Mutating a minibinder against a Vibrio DUF4123 protein

The starting design is a 63-residue minibinder that wraps a strand, two helices and their connecting loops around its target, a DUF4123 domain-containing protein from Vibrio.

Target sequence: TRFAALGNGPVLAEVVSKQTLESVKSHLEMTPSGSLLFTPSSVDMASVAESLRRRLVVQHGKTQAMMRFYEPRKLVSLIGSMTSHQRQQFFPSLTRIQWFDRDWLDASWHMLEQSQNTPSIWDLTPSQTQLMNLISAHWQGVNA

Starting binder: NDYDDEDAKVFIEINKNFEEAAKKILALLKEDDKGERENFRDDAKGKFITIEELKRRAEESLQ

The binder's strand, Ala8 to Ile14, pairs with target strands on both sides. Its first helix lies against target Phe3, Val24, His27 and Leu28, and a long loop leads to a second helix that reaches from target Trp99 to His138. These structures, and every effect on binding below, come from a computer model's assessment of the interface, not from measurement.

Problem: Binder Phe18, in the loop after the strand, rests on target Thr31 and Ser33. What does F18Y do?

Solution: It is predicted to strengthen binding and becomes the baseline, the design on which further mutations are made. Tyr18 keeps the same partners, while binder Asp5 gains hydrogen bonds to target Ser41. A hydroxyl may suit these polar surroundings, though it makes no new hydrogen bond to the target.

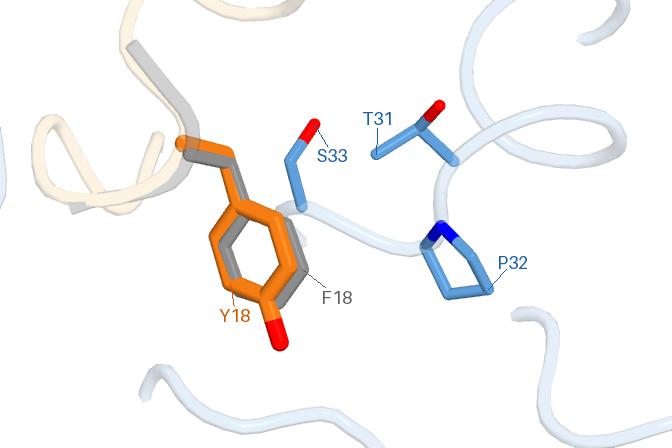
F18Y, with the old side chain in gray, the new one in orange, and target Thr31, Pro32 and Ser33 in blue. These views use one predicted model apiece and draw its polar contacts as dashes; the discussion ignores those that don't recur across predictions.

Problem: In the binder's strand, Ile12 touches target Ala13, Val15, Leu28 and Leu36. How does I12V fare?

Solution: The mutation is predicted to be neutral and is not kept. Valine preserves the backbone pairing and trades target Leu28 for Val24, so either branched side chain seems to fit.

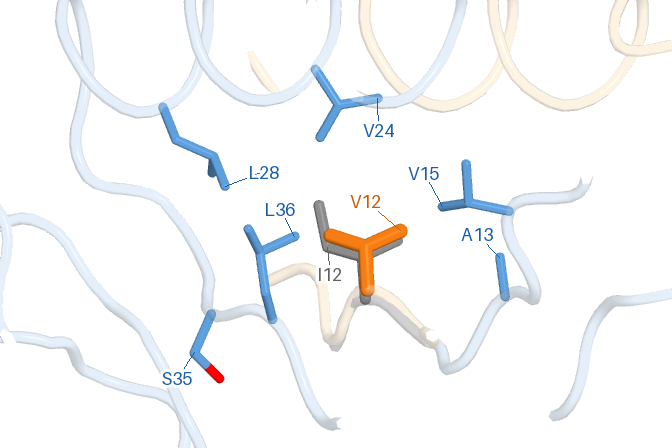
I12V among target Ala13, Val15, Val24, Leu28 and Leu36.

Problem: Binder Asp7, just before the strand, hydrogen-bonds to target Thr95 and forms a salt bridge with Arg96. What follows from D7E?

Solution: Predicted binding is about the same, and the baseline stands. Glu7 instead pairs its backbone with target Ser41, while binder Asp42 takes over Thr95 and Arg96, which may balance the exchange.

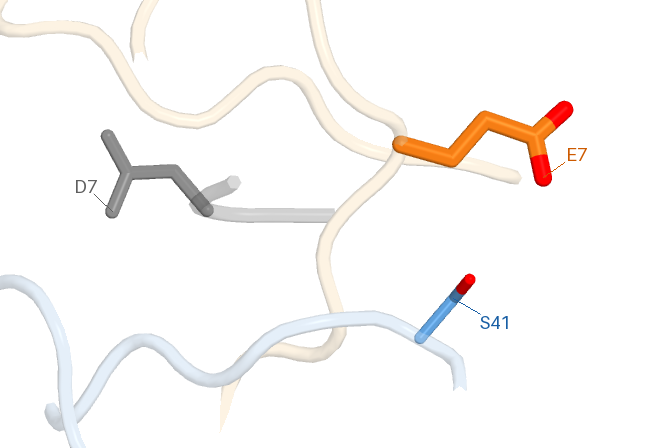
D7E near target Ser41, with the old binder overlaid on the new pose.

Problem: Binder Phe11 lies in the strand against target Leu12, Met45 and Val48, while its neighbor Ile12 touches target Leu28 and Leu36. What happens with F11K+I12V?

Solution: Predicted binding is weaker, so the pair is dropped. Lys11 occupies the same site and hydrogen-bonds to target Thr39, while Val12 loses Leu28 and Leu36. Since I12V alone was neutral, a charge among hydrophobic residues is the likelier cause.

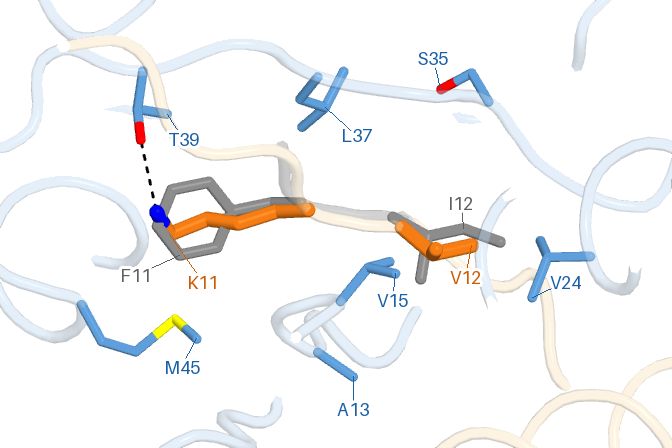
F11K+I12V with target Ala13, Val15, Val24, Thr39 and Met45.

Problem: In the binder's long loop, Asp43 forms a salt bridge with target Lys18 but also sits near target Glu22. What does reversing its charge with D43K do?

Solution: This mutation is predicted to be beneficial and joins the baseline. Lys43 lies elsewhere, only grazing target Phe38, Arg96 and Gln98, and binder Asp7 and Ala8 gain hydrogen bonds to target Ser41. The gain may reflect rearranged loops or relief of the repulsion from Glu22.

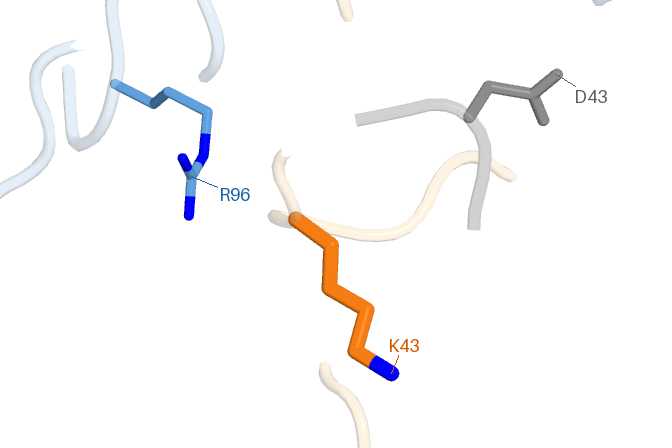
D43K near target Arg96, with the old binder overlaid on the new pose.

Problem: Ile25, on the binder's first helix, nestles against target Val24, His27 and Leu28. How does the interface respond to I25K?

Solution: Predicted binding is far weaker, and Ile25 stays. The model can no longer place the binder reliably, so there are no new contacts to read. This largely nonpolar patch probably cannot accommodate a charge.

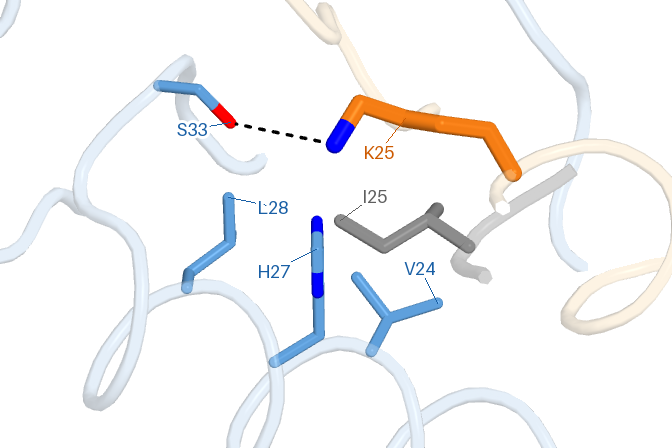
I25K with target Val24, His27, Leu28 and Ser33.

Problem: On the binder's second helix, Ile51 contacts target Ile79, Trp99 and Ala107. What is the effect of I51K?

Solution: It is predicted to weaken binding greatly and is discarded. No trustworthy arrangement of the complex emerges. A plausible reason is the cost of stripping water from lysine to fit it against hydrophobic side chains.

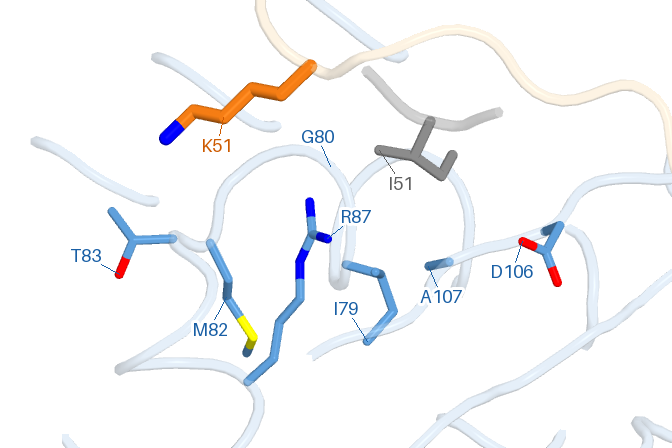
I51K overlaid on the earlier design's pose, near target Ile79, Gly80, Arg87 and Ala107.

Problem: Binder Ala58, farther along that helix, touches target His138, and binder Ile12 still reaches target Leu28. What comes of I12V+A58M?

Solution: Predicted binding is stronger, and both mutations enter the baseline. Met58 adds target Leu134 and Ile135, while Val12 again swaps Leu28 for Val24. The earlier neutral result for I12V points to methionine's longer reach, although A58M is not tested alone.

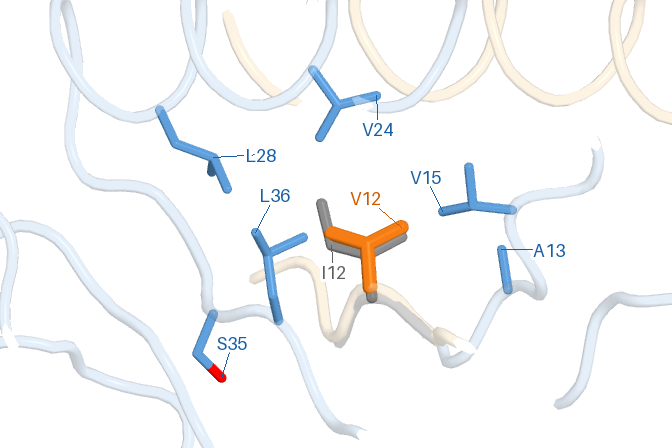
The I12V half of the pair, with target Ala13, Val15, Val24, Leu28 and Leu36.

Problem: Ala44, in the binder's long loop, only brushes target Arg96, Gln98 and Asp106. What does A44R change?

Solution: The mutation is predicted to be deleterious and is left out. Arg44 presses against target Arg96, and binder Asp42 loses hydrogen bonds to Thr95 and Arg96. Repulsion between the two arginines likely unsettles the loop.

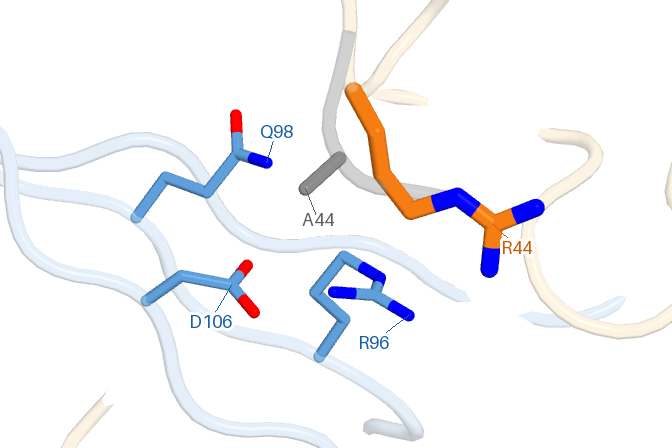
A44R beside target Arg96, Gln98 and Asp106.

Problem: Binder Lys16, just past the strand, leans on target Val11, while binder Ala44 sits at the edge of target Arg96. How does K16P+A44R do?

Solution: Predicted binding is much weaker, and neither mutation is kept. Pro16 touches target Gly9 instead of Val11, and Arg44 again meets Arg96. The loss exceeds that of A44R alone, perhaps because proline constrains the backbone where the strand ends.

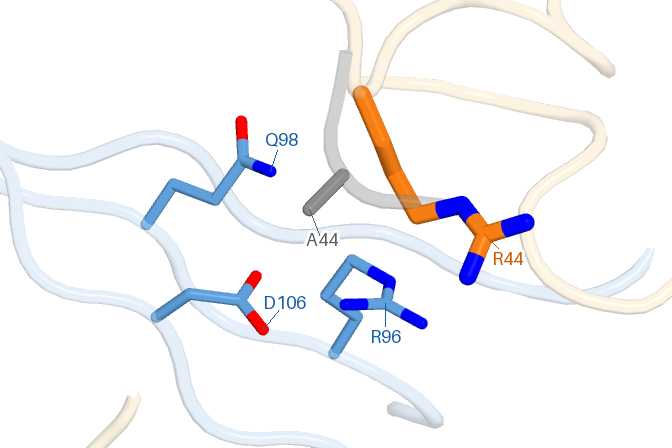
The A44R half of the pair, with target Arg96, Gln98 and Asp106.

Problem: In the current baseline, binder Ile51 sits against target Val76, Trp99 and Ala107. What happens when I51L moves its branch point?

Solution: The swap is predicted to weaken binding, so isoleucine remains. Leu51 keeps Ala107 but leaves Val76 and Trp99 for target Ile79 and Gly80. Shape appears to matter here as well as hydrophobicity.

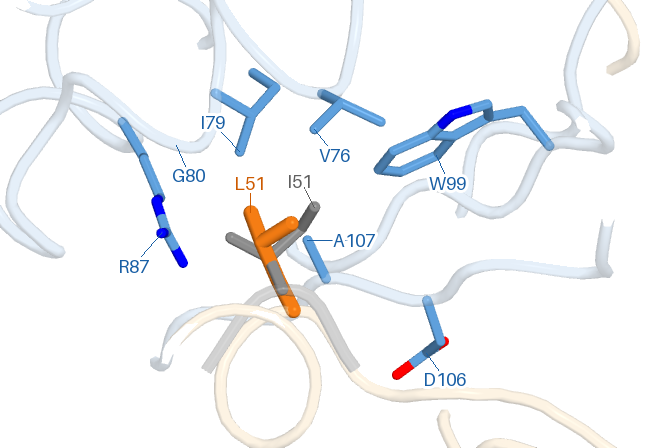
I51L among target Val76, Ile79, Gly80, Trp99 and Ala107.

Problem: Glu13, in the binder's strand, hydrogen-bonds to target Ser35 and lies along Leu6, Leu37, Phe69 and Tyr70. What does E13L bring?

Solution: Predicted binding is essentially unchanged, as is the baseline. Leu13 retains the backbone pairing and most of the packing but gives up the side-chain hydrogen bond. A better match to nonpolar neighbors may offset that loss.

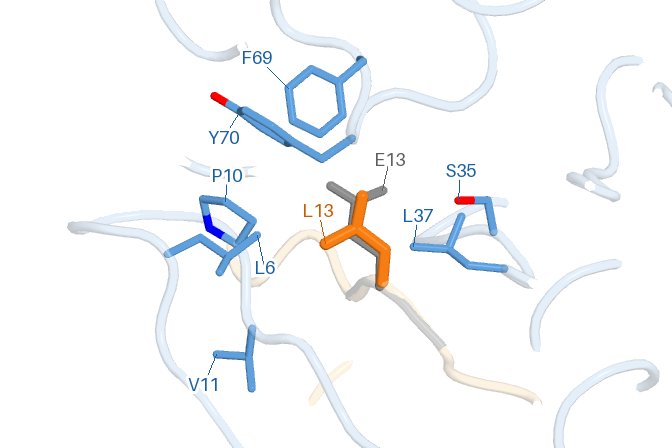
E13L with target Leu6, Ser35, Leu37, Phe69 and Tyr70.

Problem: Lys30, on the binder's first helix, touches target Phe3. How does K30L compare?

Solution: It is predicted to be neutral and is not carried forward. Leu30 meets the same ring, suggesting that lysine's carbon chain already supplies what this contact needs.

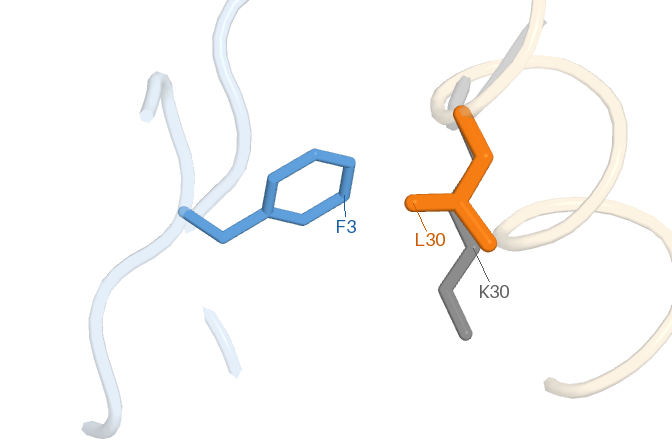
K30L next to target Phe3.

Problem: Binder Phe11 is surrounded by target Leu12, Ala13, Glu14, Thr39, Met45 and Val48. What does F11K do as a single mutation?

Solution: It is predicted to be strongly deleterious, and Phe11 stays. Lys11 keeps those neighbors and hydrogen-bonds to Thr39, but binder Lys9 loses its bonds to the backbone of target Ser41 and Val43. The new bond probably cannot repay burying a charge and removing the ring.

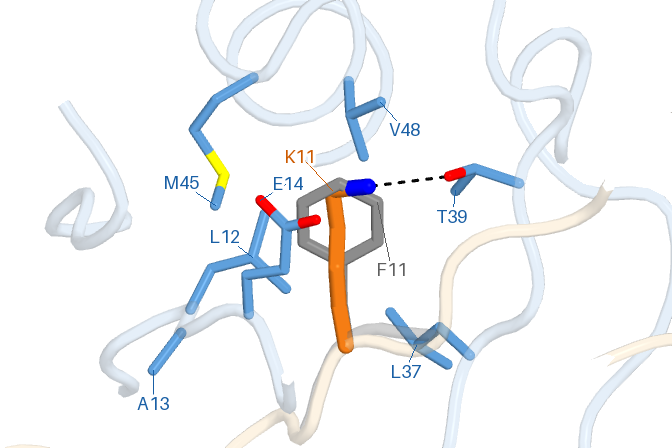
F11K among target Leu12, Glu14, Thr39, Met45 and Val48.

Problem: On the binder's strand, Lys9 hydrogen-bonds to the backbone of target Ser41 and Val43, and binder Glu13 to target Ser35. What is the result of K9N+E13L?

Solution: This round is predicted to be neutral, leaving the baseline in place. Asn9 reproduces lysine's bonds, and Leu13 behaves as it did alone. Position 9 seems to need no positive charge as long as it donates hydrogen bonds.

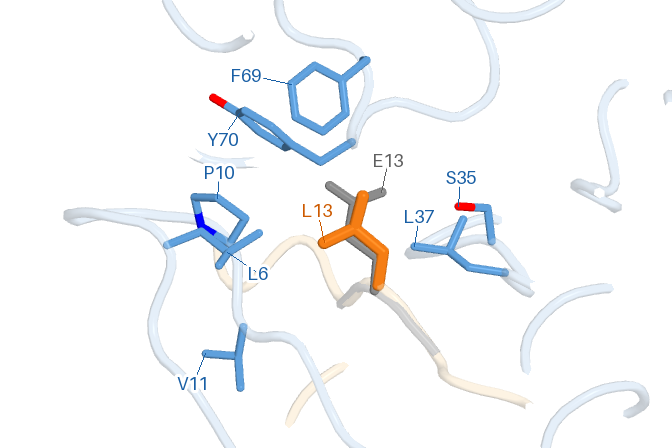
The E13L half of the pair, with target Ser35, Leu37, Phe69 and Tyr70.

Problem: Binder Phe11 faces target Met45 and Val48, while binder Glu13 faces target Phe69 and Tyr70. How does F11K+E13L turn out?

Solution: The pair is predicted to weaken binding and is set aside. Lys11 again bonds to target Thr39, and Leu13 adds a contact with target Leu12. That packing may be why the loss is smaller than with F11K alone, but the buried charge likely still costs more than it returns.

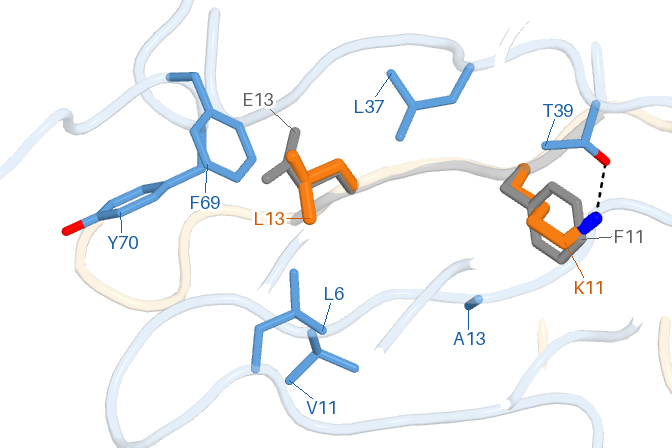
F11K+E13L with target Leu6, Leu37, Thr39, Phe69 and Tyr70.

The best design is the baseline from round eight, carrying I12V+F18Y+D43K+A58M. Its predicted binding is far stronger than that of the starting design, and its interface is modelled with confidence.

Final binder: NDYDDEDAKVFVEINKNYEEAAKKILALLKEDDKGERENFRDKAKGKFITIEELKRRMEESLQ

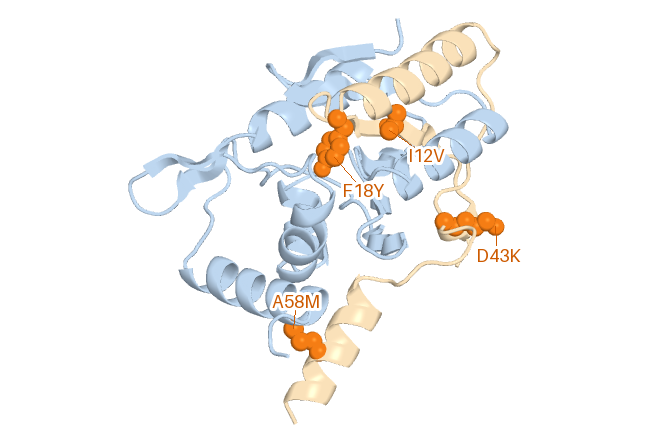
The final complex, with the target in pale blue, the binder in pale orange and the mutated side chains as orange spheres.

The predictions favor a binder whose strand pairs with the target on both sides and whose hydrophobic anchors stay intact. These are an aromatic ring at binder position 11, a nonpolar side chain at 25, and isoleucine in preference to leucine at 51. They also favor tyrosine at 18, lysine over aspartate at 43, and probably a long nonpolar side chain at 58 that reaches target Leu134 and Ile135.

Binder positions 7, 9, 12, 13 and 30 tolerate the alternatives tried. The changes to avoid, on these predictions, are lysine at any of the three anchors, arginine at 44 beside target Arg96, and probably proline at 16.